Researcher: The target is the bacterial divalent-cation tolerance protein CutA: MKASGRNRVVLVMCGTLTEGRRIARRVVSDRLAACVNIVLSPAESFYTWKGKLERAREYLLVMKTAAKHLAELENEVQRLHSHEVPEFIALPITEGSKKYLSWLEESVTKTSKRRK

The starting minibinder is: NKNEKEFESYALELRMIAEDIEEAKRQLAEAKKNGASEKRIKMLERNLRLTIEQFIEISGLLAEAAEKVKKQ

Predicted starting complex, target first:
Amino acid sequence: MKASGRNRVVLVMCGTLTEGRRIARRVVSDRLAACVNIVLSPAESFYTWKGKLERAREYLLVMKTAAKHLAELENEVQRLHSHEVPEFIALPITEGSKKYLSWLEESVTKTSKRRK
Amino acid sequence: NKNEKEFESYALELRMIAEDIEEAKRQLAEAKKNGASEKRIKMLERNLRLTIEQFIEISGLLAEAAEKVKKQ
């Protein structure tokens, strides 16, 4: 196990799987996240909206990224999300396997291929 | 080579987005048929619109990648 202070797990809820795929595809392709997991079974969400208890079906995305990318990642998720105020919560990754954390960090590092 | 790999990546992405557009259209149609709430219909309409917008965006990137391949 390796200590990690620079990496985050990000939780996002989506109203449909197509929304989840739209977000996952873009943030991984732009190296804003190393990986996005989409939980294919829906969750039930309960919350109060304008004084009424609401129940909705939503899909969980679990993203892994570096802390330095959180602001840009949040902006991109906001741009791609069908809700005006999407759920976006970041949690620290305190420890992880050395090989996995190295892969994570490399996956969100800018590459020189755009120079060619 | 790199330019060809970039082109192929966007092409694959567009195929995936096209499938998602069809799924989003089906979901919206089913929700309307089943009398879903106005709130849910609006969410599904926005989802479809954003998916189509992504298709257009990636299509532009594909065209740029195609020009790079043509010029190498």

Modeller: Every structure and effect on binding here is a computed prediction, not a measurement.

Researcher: What comes of changing the binder's isoleucine 17 to leucine and glutamate 57 to proline?

Modeller: The modelled interface deteriorates sharply. Ile17, in the binder's first helix, rests against target Arg25, and Glu57, in the second, forms a salt bridge with target Arg79. The variant has no reliable placement. Proline removes the charge and may distort the helix, though leucine could contribute too.

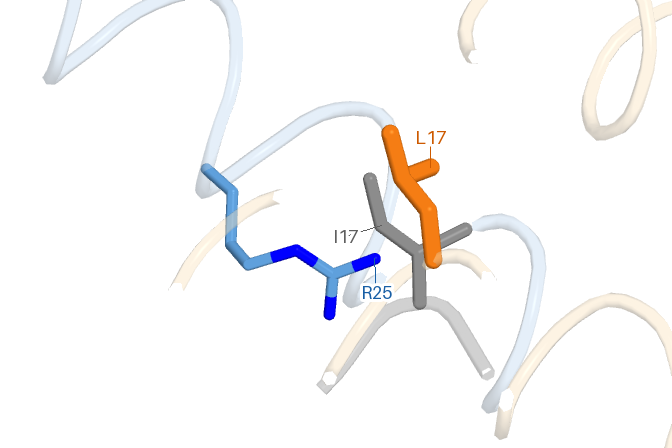
Isoleucine 17 to leucine beside target Arg25, with the old side chain gray, the new one orange and target residues blue. Here and below, any dashes link polar atoms that lie close in one sampled model; the text counts only contacts that most of the models share.

Researcher: And lysine 2 to glutamate with glutamate 23 to valine?

Modeller: Predicted affinity is about the same, so the starting sequence remains the working design. In the first helix, position 2 loses a marginal contact with target Lys113. Val23 still touches target Thr18 but gives up the salt bridge to Arg21, which seems dispensable in this combination.

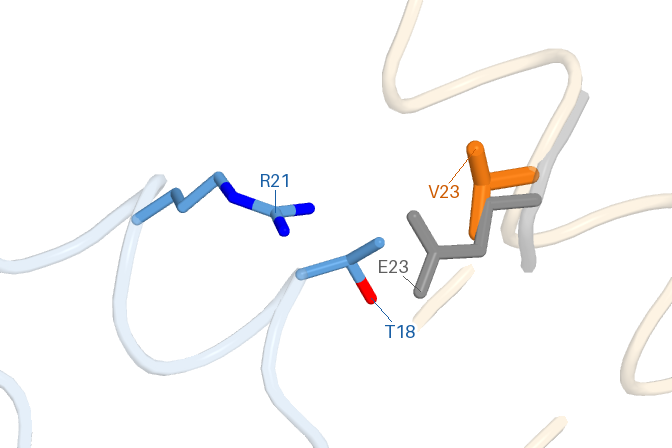
Glutamate 23 to valine, with target Thr18 and Arg21.

Researcher: What about alanine 24 to valine and glutamate 57 to tyrosine?

Modeller: The modelled interaction gets much weaker, leaving no dependable pose. Ala24, in the first helix, only grazes target Thr18. Branched valine may fit poorly there, while tyrosine cannot reproduce Glu57's charge pairing with target Arg79.

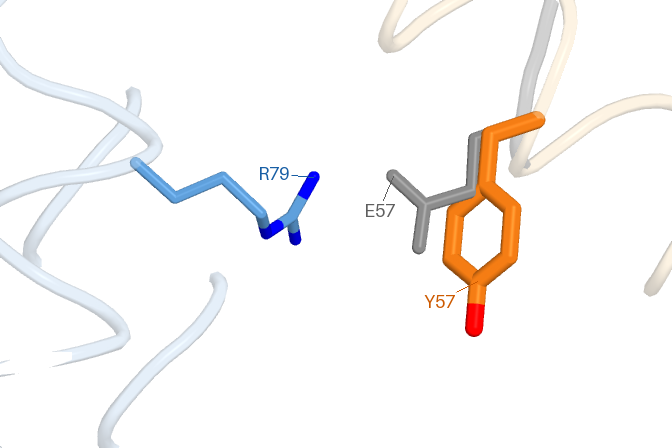
Glutamate 57 to tyrosine near target Arg79, with the variant laid onto the earlier design's pose.

Researcher: Aspartate 20 to glycine, together with glutamine 54 to lysine?

Modeller: This pair is expected to reduce affinity greatly. Asp20, in the first helix, bridges target Arg21 and Arg25, while Gln54, in the second, hydrogen-bonds to target Arg25 and the Arg22 backbone. The new contacts are uncertain, but removing an acid and adding a positive charge plausibly suits these arginines badly.

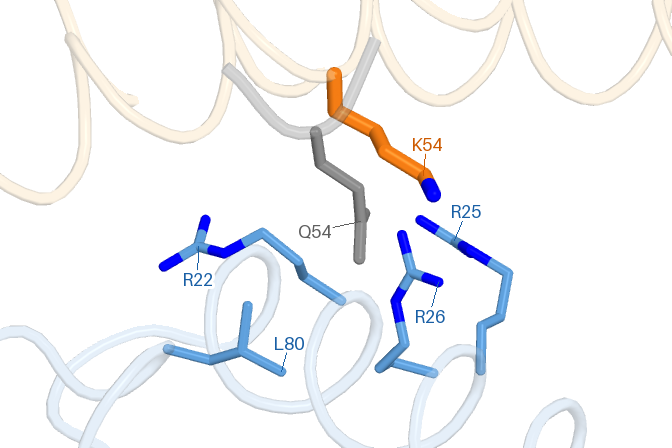
Glutamine 54 to lysine, with target Arg22, Arg25, Arg26 and Leu80.

Researcher: How does the design fare with methionine 16 to arginine, arginine 46 to valine and asparagine 47 to glutamate?

Modeller: Its modelled interface deteriorates. Met16 hardly reaches target Arg25, but in the second helix Arg46 hydrogen-bonds to the target's Ser82 backbone, and Asn47 to its Thr16, Thr18 and Arg22. No trustworthy pose emerges. Valine's side chain cannot hydrogen-bond, and glutamate may be too long for asparagine's network.

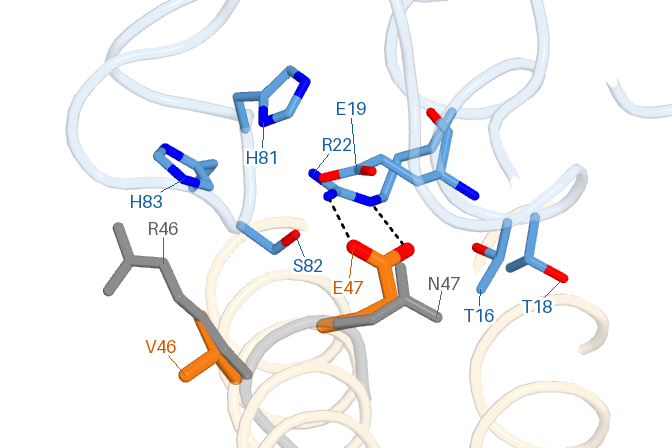
Asparagine 47 to glutamate and arginine 46 to valine, with target residues including Thr16, Thr18, Arg22 and Ser82.

Researcher: And with arginine 46 to lysine, asparagine 47 to aspartate and lysine 70 to alanine?

Modeller: The modelled interface improves, and this becomes the working design. Asp47 keeps the hydrogen bonds to target Thr16 and Thr18 and adds a salt bridge to Arg22, despite the target's nearby, like-charged Glu19. Lys46 lies against target Ser82 without the old hydrogen bond, and position 70 makes no lasting contact either way. Elsewhere, binder Gln27, Leu50 and Glu57 gain contacts with target Thr16, Leu80 and Arg115, respectively. Adding charge while keeping asparagine's shape is a plausible explanation, but the three changes are not separated.

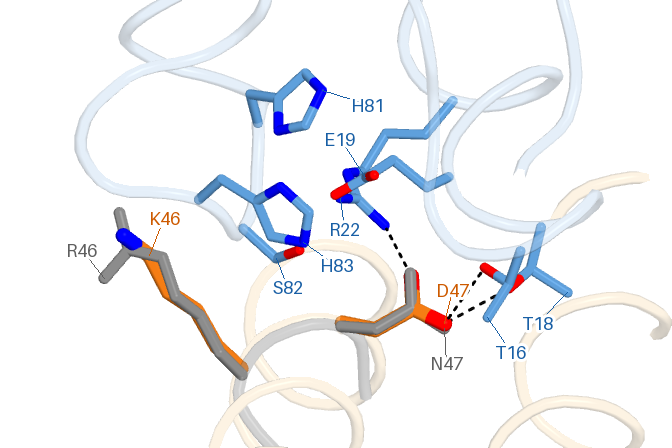
Asparagine 47 to aspartate and arginine 46 to lysine, with target residues including Thr16, Thr18, Glu19, Arg22 and Ser82.

Researcher: From there, what do glutamate 23 to glutamine and lysine 46 to histidine do?

Modeller: They make the modelled interaction far weaker, with no settled pose. Glutamine lacks the charge that pairs with target Arg21, and histidine may not reach target Ser82 as lysine does. The earlier tolerance of Val23 casts suspicion on histidine, though that was in a different background.

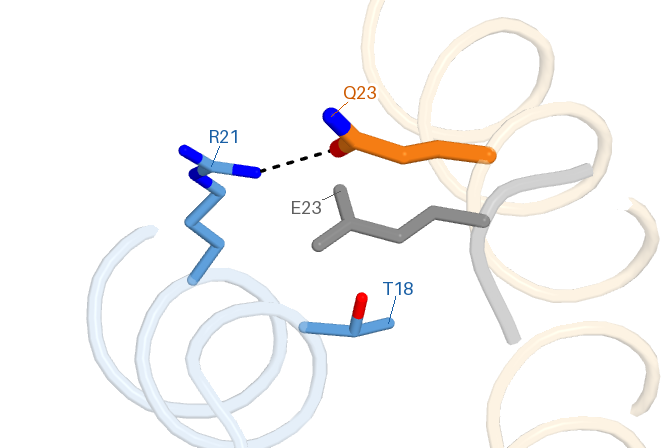
Glutamate 23 to glutamine, with target Thr18 and Arg21.

Researcher: Isoleucine 17 to glutamine and lysine 39 to proline?

Modeller: A large reduction in affinity is expected, and the binder cannot be placed reliably. Glutamine offers less nonpolar surface to target Arg25. Lys39 only brushes target Tyr47 and Trp49, but proline could disturb the second helix, where it sits.

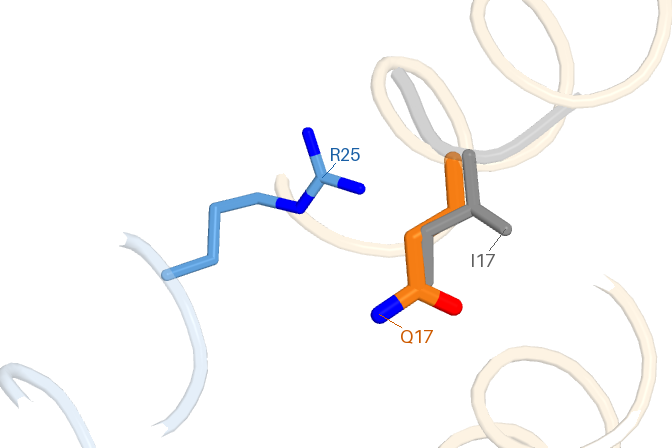
Isoleucine 17 to glutamine beside target Arg25.

Researcher: What about aspartate 20 to tryptophan, lysine 39 to phenylalanine and glutamine 54 to tryptophan?

Modeller: The modelled interface deteriorates severely. Bulky rings replace Asp20 and Gln54, both polar partners of target Arg25. Crowding and lost salt bridges are likely causes, although there is no credible pose to confirm them.

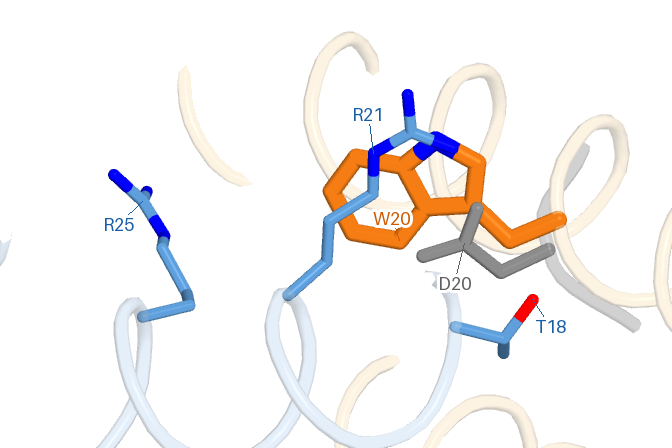
Aspartate 20 to tryptophan, with target Thr18, Arg21 and Arg25.

Researcher: And tyrosine 10 to phenylalanine with aspartate 47 to isoleucine?

Modeller: Here the modelled interaction gets weaker. Phe10, in the first helix, leans on target Arg114 more than tyrosine does. Ile47 touches target Thr16, Glu19 and Ser82 but loses aspartate's hydrogen bonds and salt bridge. Binder Ile17 and Asp20 also lose target Arg25 and Arg21, respectively. New contacts from binder Met16, Lys39 and Lys46 apparently do not compensate.

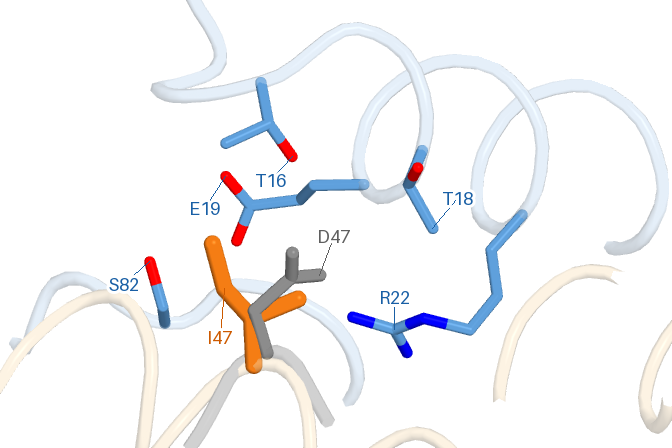
Aspartate 47 to isoleucine, with target Thr16, Thr18, Glu19, Arg22 and Ser82.

Researcher: Glutamate 13 to leucine, aspartate 47 to glycine and leucine 50 to phenylalanine?

Modeller: Together they are expected to reduce affinity sharply, and the new contacts are unresolved. Glu13, in the first helix, lies against target Arg25, and Leu50, in the second, against target Arg22 and Leu80. Phenylalanine may overfill that spot, while glycine removes the side chain behind Asp47's polar network.

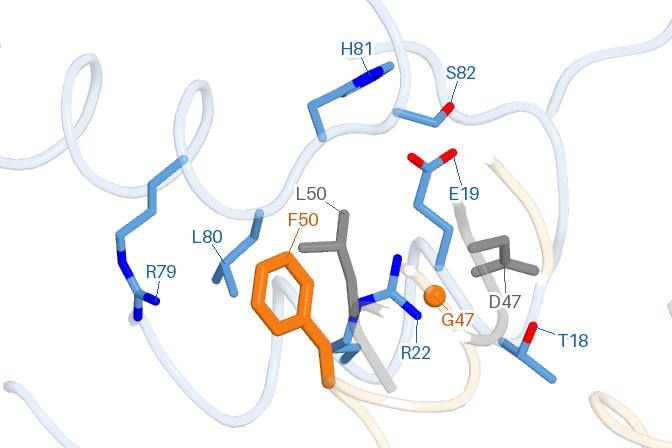
Leucine 50 to phenylalanine and aspartate 47 to glycine, with target residues including Thr18, Arg22, Leu80 and Ser82.

Researcher: What follows from glutamine 27 to aspartate and leucine 50 to asparagine?

Modeller: A much weaker modelled interaction, without a convincing pose. Shortening Gln27, in the first helix, may cost its contact with target Thr16. Polar asparagine is probably a poor substitute for leucine against target Leu80 and the hydrocarbon stem of Arg22.

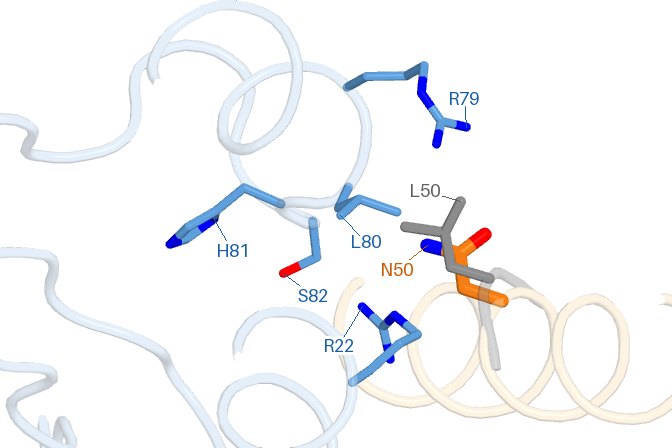
Leucine 50 to asparagine, with target Arg22, Arg79, Leu80, His81 and Ser82.

Researcher: How about aspartate 20 to glutamate and lysine 39 to leucine?

Modeller: The modelled interface deteriorates greatly, and the binder's position becomes uncertain. Glutamate keeps the charge, so Asp20's fit against target Thr18, Arg21 and Arg25 may depend on length. Losing Lys39's charge could also be responsible.

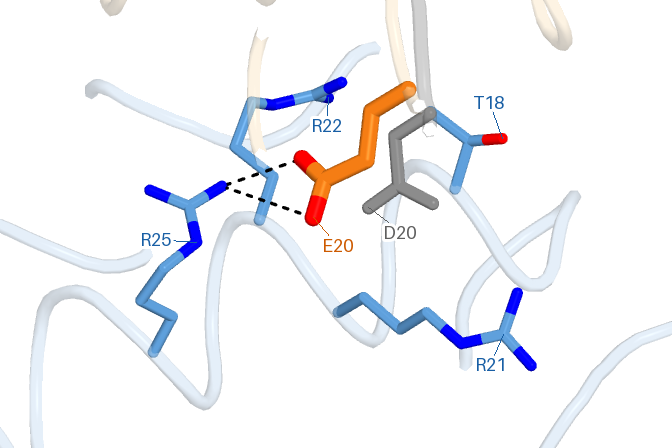
Aspartate 20 to glutamate, with target Thr18, Arg21, Arg22 and Arg25.

Researcher: Aspartate 20 to histidine, aspartate 47 to threonine and leucine 50 to threonine?

Modeller: These are expected to reduce affinity by a wide margin. No firm pose remains, plausibly because the design loses two acids facing target Arg21, Arg22 and Arg25, along with leucine's reach toward target Leu80.

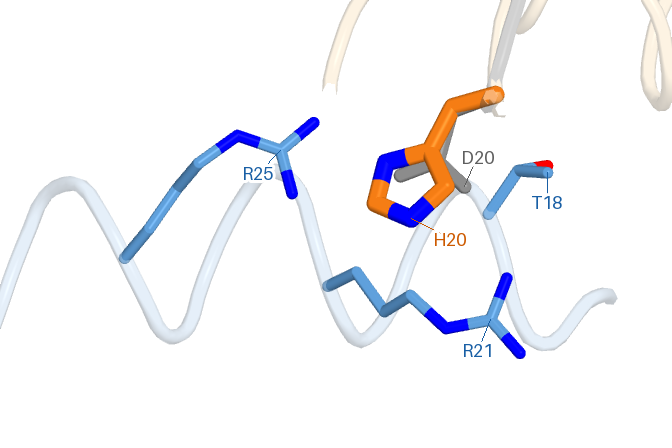
Aspartate 20 to histidine near target Thr18, Arg21 and Arg25, with the variant laid onto the earlier design's pose.

Researcher: What does lysine 39 to arginine do alone?

Modeller: It is expected to enhance affinity, and it joins the working design. Where lysine merely skims target Tyr47 and Trp49, arginine hydrogen-bonds to that tyrosine and forms a salt bridge with the target's Glu54. The charge is unchanged, so longer reach and a broader hydrogen-bonding group probably explain the gain.

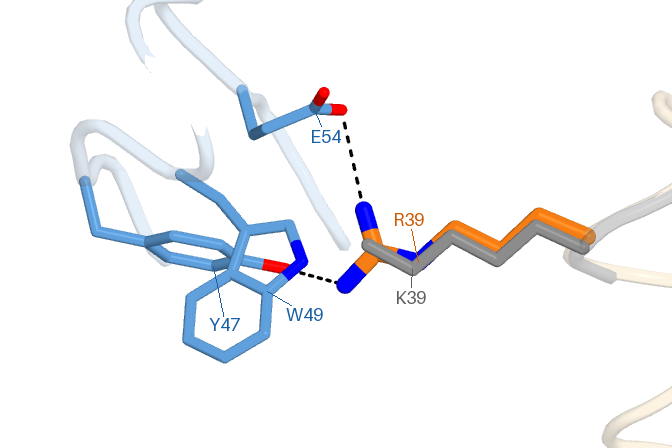
Lysine 39 to arginine, with target Tyr47, Trp49 and Glu54.

Researcher: And the binder's methionine 43 to tyrosine with glutamine 54 to glutamate?

Modeller: The modelled interaction gets stronger, and both changes carry forward. Met43, in the second helix, touches target Gly15 and Thr16. Tyr43 instead nestles against target Gly15, Glu19, Ser82 and His83, hydrogen-bonding to Glu19 and the Gly15 backbone. Binder Arg40 now bonds to that backbone too. Binder Glu54 stays against target Arg22 and trades glutamine's hydrogen bonds for a salt bridge to Arg25. Either change could contribute.

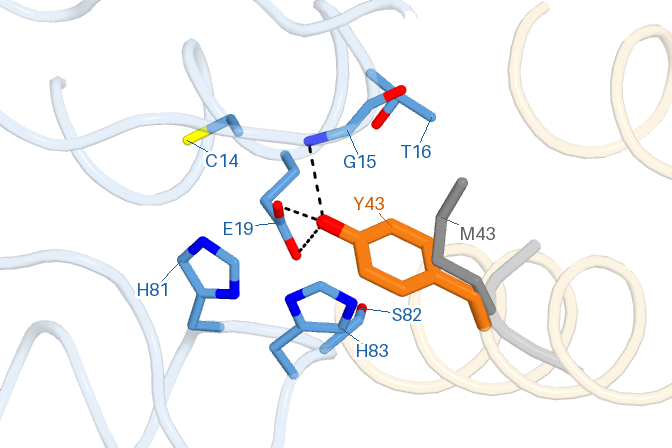
Methionine 43 to tyrosine, with target residues including Gly15, Thr16, Glu19, Ser82 and His83.

Researcher: What about tyrosine 43 to lysine?

Modeller: The modelled interface deteriorates. Lysine touches only target His83, and binder Arg40 loses its hydrogen bond, though Lys46 and Asp47 gain contacts with target His81 and Glu19. This single change suggests that tyrosine's ring and hydroxyl suit the site better than a flexible, positive side chain.

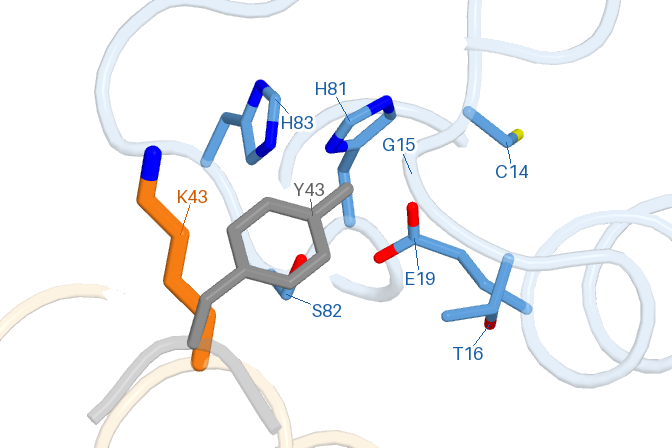
Tyrosine 43 to lysine, with target residues including Gly15, Glu19, His81 and His83.

Researcher: And alanine 24 to arginine?

Modeller: The modelled interaction becomes far weaker, with no reliable placement. Alanine's faint contact with target Thr18 does not explain so large an effect. Valine here also fares badly, albeit alongside another change, so room may be limited.

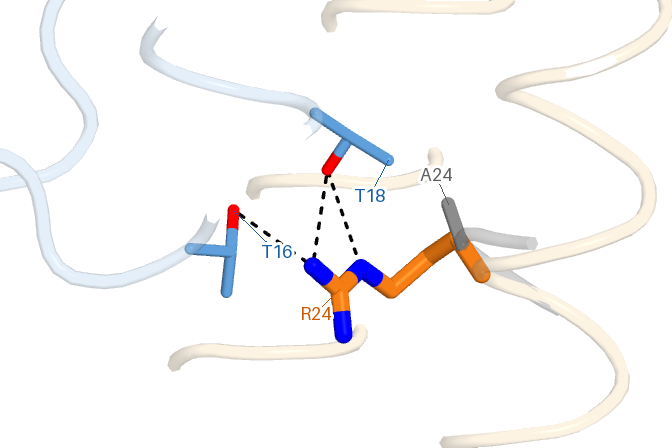
Alanine 24 to arginine, with target Thr16 and Thr18.

Researcher: Which design comes out best overall?

Modeller: The one combining lysine 39 to arginine, methionine 43 to tyrosine, arginine 46 to lysine, asparagine 47 to aspartate, glutamine 54 to glutamate and lysine 70 to alanine. Its interface is confidently predicted, and its modelled interaction is far stronger than at the start: NKNEKEFESYALELRMIAEDIEEAKRQLAEAKKNGASERRIKYLEKDLRLTIEEFIEISGLLAEAAEKVAKQ

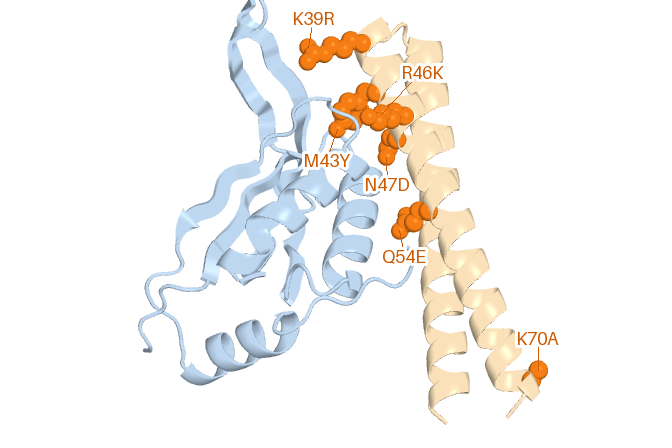
The final complex, with the target pale blue, the binder pale orange and side chains that differ from the start as orange spheres.

Researcher: So what does this target want from a binder?

Modeller: The predictions favor acids facing its arginine-rich helix: binder Asp20 against target Arg21 and Arg25, Asp47 against Arg22, Glu54 against Arg25 and Glu57 against Arg26. Short aspartates appear preferable at 20 and 47, while binder Glu23's salt bridge looks less essential. They also favor aliphatic packing from binder Ile17 on target Arg25 and Leu50 on target Arg22 and Leu80. All these preferences are inferred from combined changes.

Single changes give firmer support for arginine over lysine at binder position 39, reaching target Tyr47 and Glu54, for tyrosine over lysine at 43, between the target's Gly15 and His83 loops, and for alanine over arginine at 24. The predictions disfavor designs that put proline in the second helix, add bulk at 20 or 24, replace the aliphatic contacts with polar groups, or set a positive or bulky side chain at 54 against the target's arginines.